# Side-chain replacements in a nanobody against TV0719

The target is the uncharacterized protein TV0719 from Thermoplasma volcanium.

Target sequence: MVSFSYKGNLIEIIEGDITDVNCEAIVNAANPSLMGGGGVDGAIHLKGGKTIDLECAELRRTKWPKGLPPGEADITSGGKLKAKYVIHTVGPIYRGQEEDAETLYSSYYRSLEIAKIHGIKCIAFPAISTGIYGYPFEEASVIALKAVTDFLSNKEGYIIKFVLYGQARYQTFVSLASDFLMAYNP

Starting nanobody, numbered sequentially along the chain: QVQLVESGGGLVQPGGSLRLSCAASGFTVSDHIMTWVRQAPGKGPEWIAVILASGTTLRTDSTKGRFTISRDNAKNTLYLQMTSLKPEDTALYYCAKHRTELSLKPYRGPGTQVTVSS

A model of the two together, with the target as the first chain:
């Protein structure tokens, strides 16, 4: 685990499974249906249990009858998860278009806005859109860091965790975060 | 041997424009995340603009959209187009290559001085 201080906030980088992380909220890399899928989404629905499934169905019935749009976020309880809340967001399917970066930025930023509205100060993120959705990992990581540091620029007391699956992704993210947060200082 | 050499700085009046260049050798610029950083006297470094390998660009909010990063792949050169320059933009400007491993330091050039004064 590597930690950075940023304007009275803490940014932590962790190799591990997001469903095991100790934080008030974890972010789910969801699809628009909110009904589960593979990867992080599948693990969250499986380990969180029926409560998450029912709350996602209620969001689909009431707020998001056409699905949660890419770049948007909304919240459920954590069900059986260690985290008290799950913030579901839909990242872009990567097609190499300029708007993909804007949509990915919005997934991170909207998730943080939802956390703020609910008084949540500890939020853990997976690597959104970098699995089946195909976003190149290094580029997605810089966009994630930009969105988080923009959100934190006038705030304090937040703990933001980036949870990377596997050593290679973990080490790459640590390198990017070190350069980005230290302004490429030698 | 990775090398970055900046040029194009100088003295300019408020409201003026400059284009900074960063000539790179020892690697292909378009394969890497590249960044412009500035450091004003007595202040810490501040990243300004990033260009990703895909060509996607990101800019710090502090410059209010006045500075644009670009590259010329044929010349292996990075650029920073600066417009509407203000006295607070006075700084040493340098380009940087993202490190690929934590055990390495980021590569940067010696920088080019930009001075905005009437």
């Amino acid at each position: 685990m590597v930690s950075f201080s940023y304007k009275g906030n803490l940014i932590e980088i962790i190799e591990g499974d997001i469903t095991d992380v100790n934080c008030e909220a974890i972010v789910n890399a969801a699809n628009p249906s909110l009904m589960g899928g593979g990867g992080v989404d599948g693990a969250i629905h499986l380990k969180g249990g029926k409560t998450i499934d029912l709350e996602c169905a209620e969001l689909r019935r009431t707020k998001w009858p056409k699905g949660l749009p890419p770049g948007e976020a909304d919240i459920t309880s954590g069900g059986k998860l260690k985290a008290k809340y799950v913030i579901h967001t839909v990242g872009p399917i990567y097609r190499g278009q300029e708007e993909d970066a804007e949509t990915l930025y919005s997934s991170y930023y909207r998730s943080l806005e939802i956390a703020k509205i609910h008084g949540i100060k500890c939020i853990a993120f997976p690597a959104i859109s970098t699995g089946i959705y195909g976003y190149p990992f290094e580029e997605a990581s810089v966009i994630a860091l930009k969105a988080v540091t923009d959100f934190l620029s006038n705030k304090e007391g937040y703990i933001i965790k980036f949870v990377l699956y596997g050593q290679a992704r973990y080490q790459t993210f640590v390198s990017l975060a070190s350069d980005f947060l230290m302004a490429y200082n030698p | 041997q990775v090398q970055l050499v900046e040029s194009g700085g100088g003295l300019v009046q408020p409201g003026g424009s400059l284009r900074l260049s960063c000539a790179a050798s020892g690697f292909t610029v378009s394969d890497h995340i590249m960044t412009w950083v500035r450091q004003a006297p007595g202040k810490g470094p501040e990243w300004i603009a990033v260009i990703l390998a895909s060509g996607t660009t990101l800019r710090t909010d502090s410059t209010k959209g006045r500075f644009t990063i670009s590259r010329d792949n044929a010349k292996n050169t990075l650029y920073l187009q600066m417009t509407s320059l203000k006295p607070e933009d006075t700084a040493l400007y340098y380009c940087a290559k993202h490190r690929t491993e934590l055990s390495l330091k980021p590569y940067r050039g010696p920088g080019t001085q930009v001075t905005v004064s009437s």

Every structure and outcome here is computed, and none comes from measurement.

## Trial 1: Positions 53 and 96

Replacing alanine 53 with tyrosine and alanine 96 with methionine makes the predicted interaction neither stronger nor weaker than that of the starting parent sequence. In CDR2, Tyr53 lies against target Glu138 and Glu139 and hydrogen-bonds to both. In CDR3, Met96 loses alanine's contact with target Tyr184, as do binder Thr35 and Val37. Gain and loss may cancel, and neither replacement is kept.

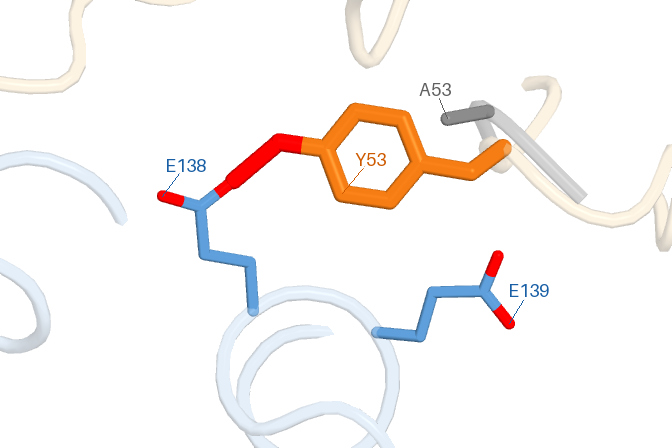
Alanine 53 to tyrosine, with the old side chain gray, the new one orange, and target Glu138 and Glu139 blue. These views use one predicted model apiece and draw its polar contacts as dashes; only those that persist from model to model count as bonds in the text.

## Trial 2: Positions 52 and 105

The variant with leucine 52 to phenylalanine and lysine 105 to proline shows no predicted gain or loss, so the parent sequence stands. Binder Phe52 keeps leucine's contacts with target Glu139 and Val142 and adds Ile143. Binder Pro105 gives up lysine's contact with target Pro186.

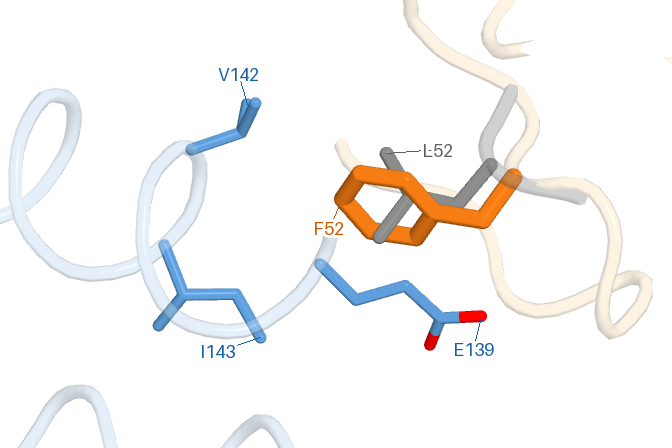
Leucine 52 to phenylalanine, beside target Glu139, Val142 and Ile143.

## Trial 3: Positions 98 and 102

Introduced together, histidine 98 to phenylalanine and leucine 102 to proline improve predicted binding, and both enter the parent sequence. Binder His98 rests on target Ser175, Leu176 and Asp179, hydrogen-bonding to the aspartate. Phenylalanine gives up that bond and the serine contact but reaches target Phe180. Binder residue 102 moves from target Val174 to Gln171. A nonpolar ring plausibly suits the target's leucine and phenylalanine better, although the paired change prevents assigning credit.

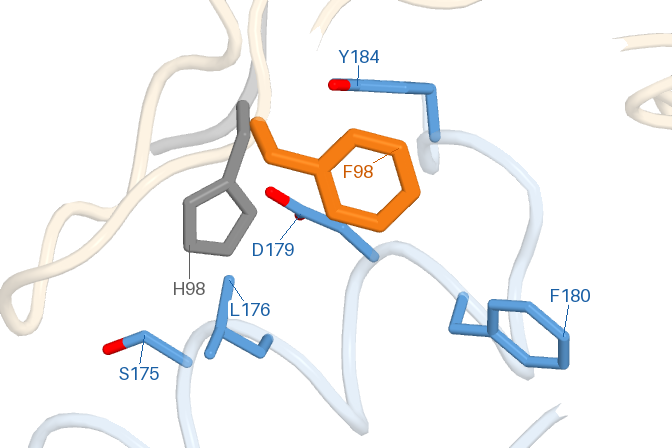
Histidine 98 to phenylalanine, with target Ser175, Leu176, Asp179 and Phe180.

## Trial 4: Positions 35 and 99

For threonine 35 to valine with arginine 99 to lysine, the prediction is essentially no change, and neither is kept. Binder Lys99 preserves arginine's salt bridge and backbone hydrogen bond to target Asp179, suggesting that either positive side chain serves. Val35, in CDR1, loses threonine's contact with target Tyr184.

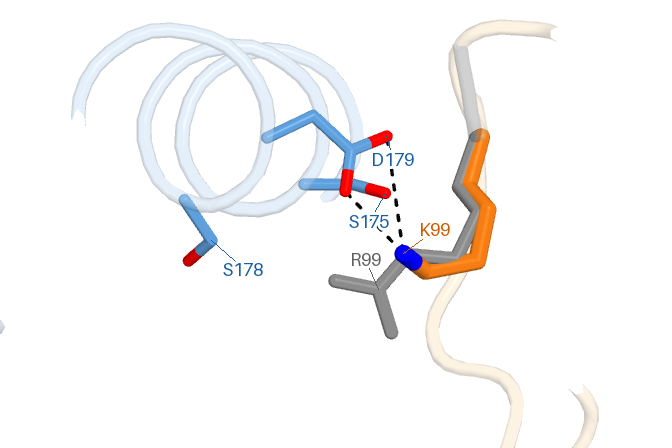
Arginine 99 to lysine, near target Ser175, Ser178 and Asp179.

## Trial 5: Positions 52 and 97

Relative to the parent sequence, leucine 52 to asparagine with lysine 97 to methionine makes the predicted interaction far weaker, and both are discarded. Binder Leu52 covers target Glu139, Val142 and Ile143, whereas binder Lys97 only grazes target Asp179 and Tyr184. The variant cannot be placed reliably on the target, so its contacts offer no explanation. Polar asparagine may suit that largely hydrophobic patch poorly, but methionine could also contribute.

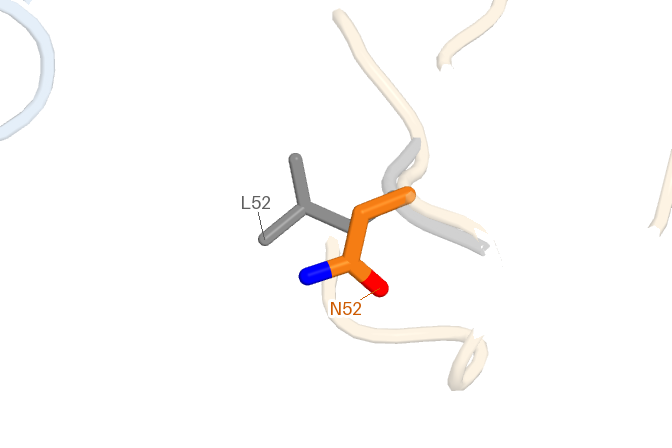
Leucine 52 to asparagine, with the old binder overlaid on the new pose and no target residue near enough to draw.

## Trial 6: Positions 56 and 102

The variant with threonine 56 to tyrosine and proline 102 to leucine is predicted to bind slightly better and becomes the parent sequence. Binder Thr56 hardly reaches target Glu98 and Ala101, while the larger tyrosine lies against both and against Glu102 of the same target helix. The restored binder Leu102 exchanges target Gln171 for Val174 and Ser175. Either replacement could supply the small gain by covering more surface.

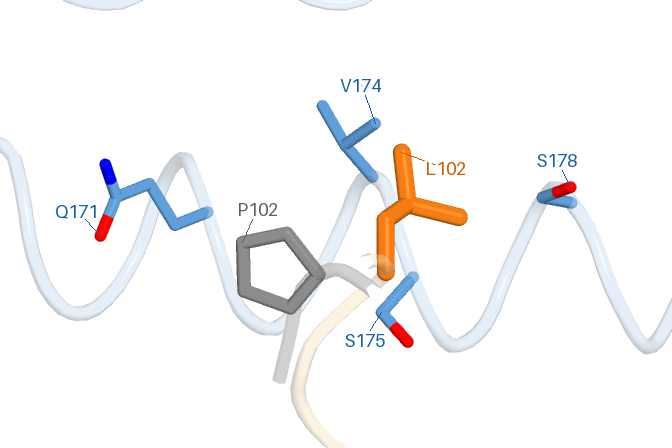
Proline 102 to leucine, with target Gln171, Val174 and Ser175.

## Trial 7: Positions 97 and 106

In this binder, lysine 97 to tyrosine and proline 106 to tyrosine severely impair predicted binding and are dropped. Binder Tyr97 loses lysine's marginal contact with target Asp179, and binder residue 106 leaves target Tyr184 for Asp179 and Met182. The nanobody shifts, and its Ser54 loses its hydrogen bonds to target Glu139. The added bulk in CDR3 may be incompatible with the original fit.

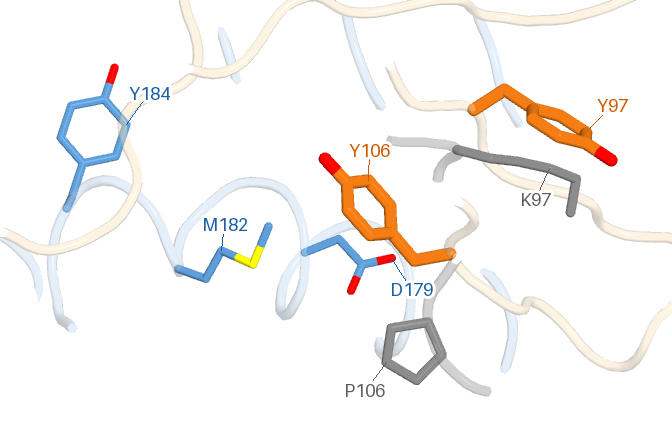
Proline 106 to tyrosine and lysine 97 to tyrosine, with target Asp179, Met182 and Tyr184.

## Trial 8: Positions 52 and 98

For leucine 52 to phenylalanine with phenylalanine 98 to tyrosine, we expect no change in binding, and the parent sequence stays. Binder Phe52 covers the same residues as leucine. Binder Tyr98 retains target Leu176, Asp179 and Phe180 but loses Val142. Both sites appear to accept these rings without profiting from the extra atoms.

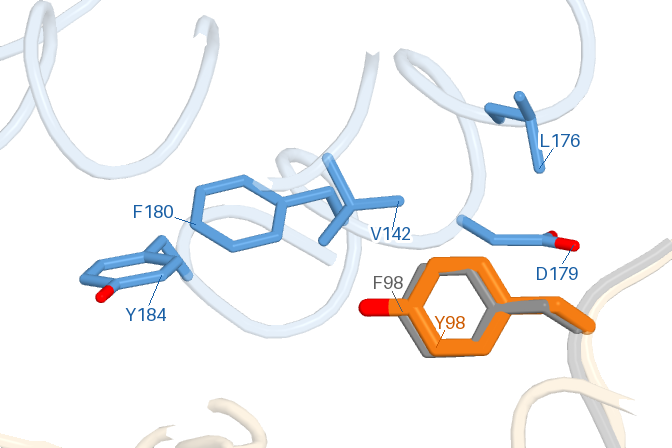
Phenylalanine 98 to tyrosine, among target Val142, Leu176, Asp179 and Phe180.

## Trial 9: Positions 98 and 102

Compared with the parent sequence, phenylalanine 98 to arginine with leucine 102 to threonine makes the modelled interaction far weaker. Both are rejected. Binder Arg98 forms a salt bridge with target Asp179 but loses Val142 and Phe180, while binder Thr102 trades target Val174 and Ser175 for Gln171. The nanobody repositions, and its Arg99 loses backbone hydrogen bonds to target Ser175 and Asp179. A new salt bridge apparently cannot make up for the disruption around it.

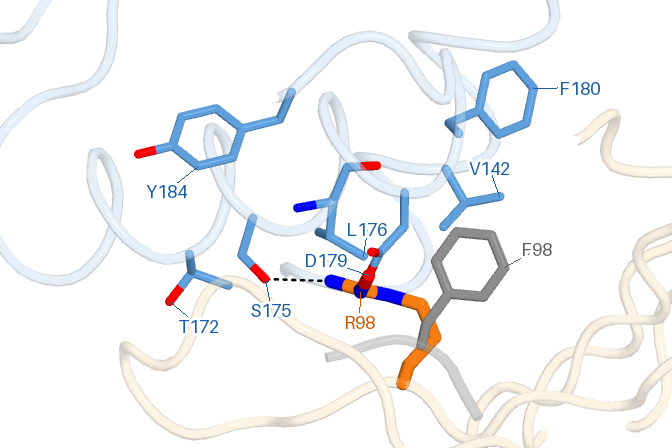
Phenylalanine 98 to arginine, with target Val142, Ser175, Leu176, Asp179 and Phe180.

## Trial 10: Positions 98 and 102

The variant with phenylalanine 98 to leucine and leucine 102 to proline is predicted to bind worse and is dropped. Binder Leu98 still meets target Leu176 and Asp179 but no longer reaches Val142 or Phe180. Binder Pro102 exchanges target Val174 for Gln171. Both positions lose hydrophobic contact, so either could be responsible.

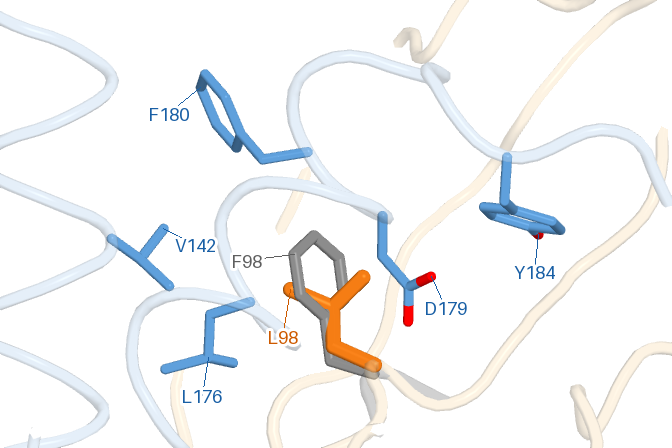
Phenylalanine 98 to leucine, with target Val142, Leu176, Asp179 and Phe180.

## Trial 11: Positions 98 and 101

Introduced together, phenylalanine 98 to leucine and glutamate 101 to serine have no clear effect on predicted binding and are not kept. Here binder Leu98 retains target Phe180, although it again loses Val142. Binder Ser101 preserves the backbone hydrogen bond to target Ser175. The contrast with trial 10 suggests that proline contributes to the loss there, or that serine compensates here.

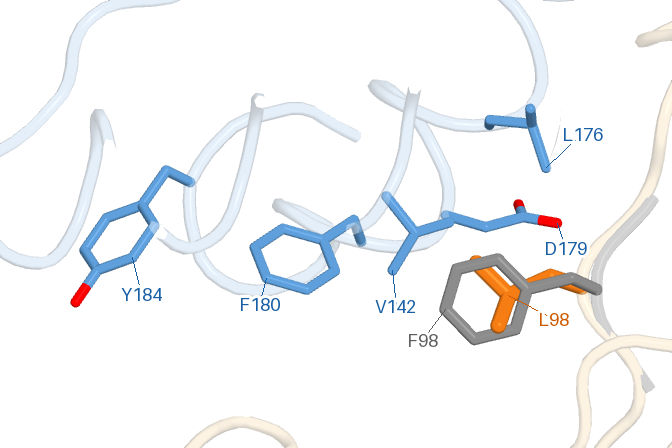
Phenylalanine 98 to leucine, near target Val142, Leu176, Asp179 and Phe180.

## Trial 12: Positions 52 and 53

The prediction for leucine 52 to phenylalanine with alanine 53 to glutamine is little or no change, so the parent sequence remains. Binder Ala53 only brushes target Glu139, whereas glutamine hydrogen-bonds to target Glu138 and makes a backbone bond to Glu139. Binder Phe52 keeps leucine's partners. Elsewhere, binder Tyr56 loses target Glu102 and binder Phe98 loses target Val142, perhaps offsetting the new bonds.

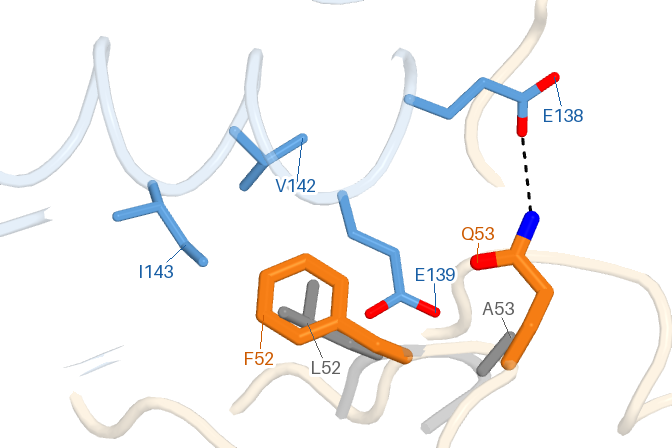
Leucine 52 to phenylalanine and alanine 53 to glutamine, with target Glu138, Glu139, Val142 and Ile143.

## Trial 13: Positions 56 and 102

Relative to the parent sequence, tyrosine 56 to serine with leucine 102 to proline weakens the predicted interaction, and neither is retained. Binder Ser56 hydrogen-bonds to target Glu98 but lacks tyrosine's broad contact with that helix. Binder Pro102 again leaves target Val174 for Gln171. Reduced nonpolar contact at either site could explain the decline.

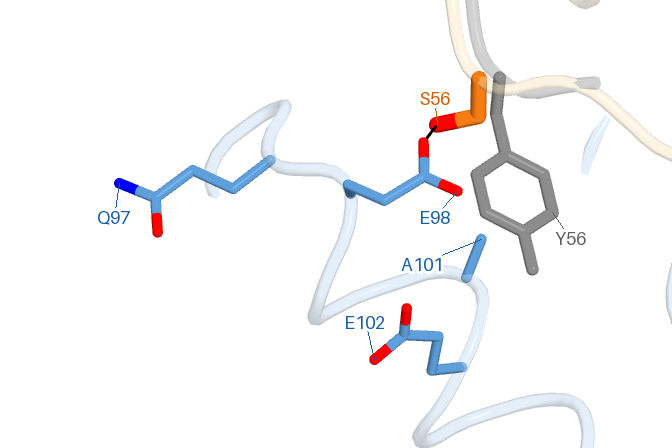
Tyrosine 56 to serine, beside target Glu98, Ala101 and Glu102.

## Trial 14: Positions 53 and 101

The variant with alanine 53 to glutamine and glutamate 101 to serine is computed to bind slightly better, and both replacements carry forward. Unlike alanine, binder Gln53 hydrogen-bonds to target Glu138 and settles against Glu139, with a backbone bond there too. Binder Ser101 keeps glutamate's backbone bond to target Ser175 while removing a negative charge, which may help against this acidic surface. Each replacement has appeared in a neutral pair, so neither earns sole credit.

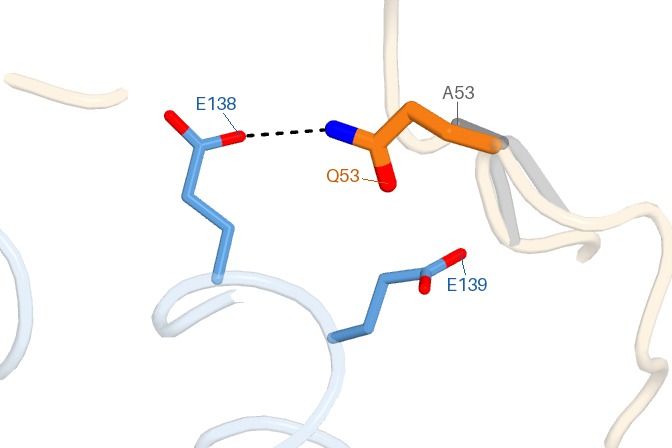
Alanine 53 to glutamine, beside target Glu138 and Glu139.

## Trial 15: Positions 97 and 102

In this binder, lysine 97 to leucine and leucine 102 to threonine leave predicted binding about the same and are not adopted. Binder residue 97 keeps its backbone hydrogen bond to target Tyr184, while binder Thr102 loses target Val174 and Ser175. Threonine's apparent tolerance here points toward binder Arg98 as the main problem in trial 9.

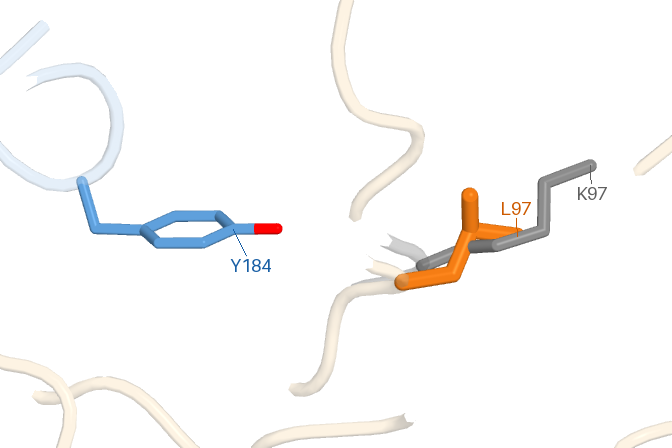
Lysine 97 to leucine, with target Tyr184.

## Trial 16: Positions 56 and 98

For tyrosine 56 to serine with phenylalanine 98 to leucine, binding is expected to be unchanged, and the parent sequence stands. Binder Ser56 only skims the helix that tyrosine covers, and binder Leu98 loses target Phe180 and Tyr184. New contacts, including binder Val50 with target Phe180, may compensate, but the contacts do not fully explain why these losses cost so little.

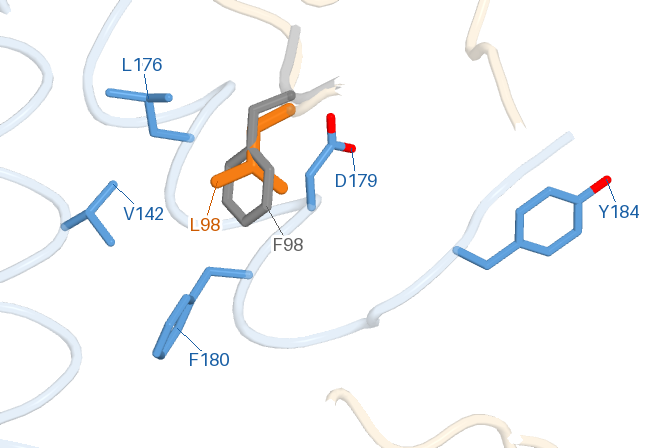
Phenylalanine 98 to leucine, with target Leu176, Asp179, Phe180 and Tyr184.

## Trial 17: Positions 53 and 56

Against the parent sequence, glutamine 53 to glutamate with tyrosine 56 to serine makes the predicted interaction weaker, and both are dropped. Binder Glu53 loses the hydrogen bond to target Glu138 and puts a negative charge beside both Glu138 and Glu139. Binder Ser56 has no lasting contact with the target. Because the same serine appears in the neutral pair of trial 16, charge repulsion is the likelier cause.

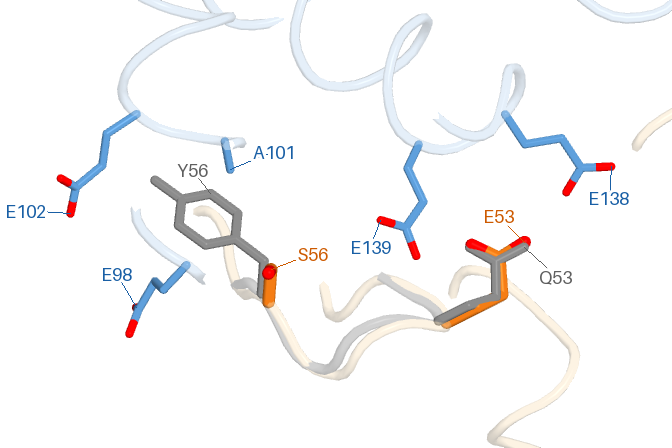
Glutamine 53 to glutamate and tyrosine 56 to serine, with target Glu98, Ala101, Glu102, Glu138 and Glu139.

## What the target wants from a binder

The best design comes from trial 14. It differs from the start by Gln53, Tyr56, Phe98 and Ser101, and is predicted to bind far better, with a confidently modelled interface.

Final sequence: QVQLVESGGGLVQPGGSLRLSCAASGFTVSDHIMTWVRQAPGKGPEWIAVILQSGYTLRTDSTKGRFTISRDNAKNTLYLQMTSLKPEDTALYYCAKFRTSLSLKPYRGPGTQVTVSS

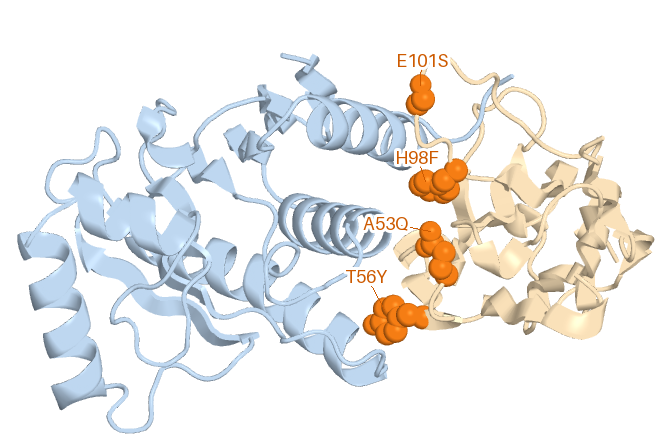
The final complex, with the target pale blue, the binder pale orange, and side chains that differ from the start as orange spheres.

In CDR3, the predictions favor an uncharged, largely hydrophobic residue at 98, against target Leu176, Asp179 and Phe180. Phenylalanine serves, tyrosine appears comparable, and leucine passes in some combinations. Arginine or lysine at binder position 99 pairs with target Asp179. Binder position 101 keeps its backbone bond with either serine or glutamate, and leucine at 102 covers target Val174, though it appears dispensable.

In CDR2, they favor leucine or phenylalanine at 52 over target Val142 and Ile143, and neutral hydrogen-bonding residues, binder Gln53 and Ser54, beside target Glu138 and Glu139. Binder Tyr56 extends the interface, with a benefit that seems to depend on context. The unchanged framework residues Val37, Pro45 and Trp47 support the interface around target Phe180 and Tyr184.

The predictions disfavor variants with asparagine at binder position 52, glutamate at 53, arginine at 98, tyrosines at both 97 and 106, or proline at 102 combined with a smaller residue at 56 or 98. Because every trial pairs two replacements, these preferences remain inferences about the individual positions.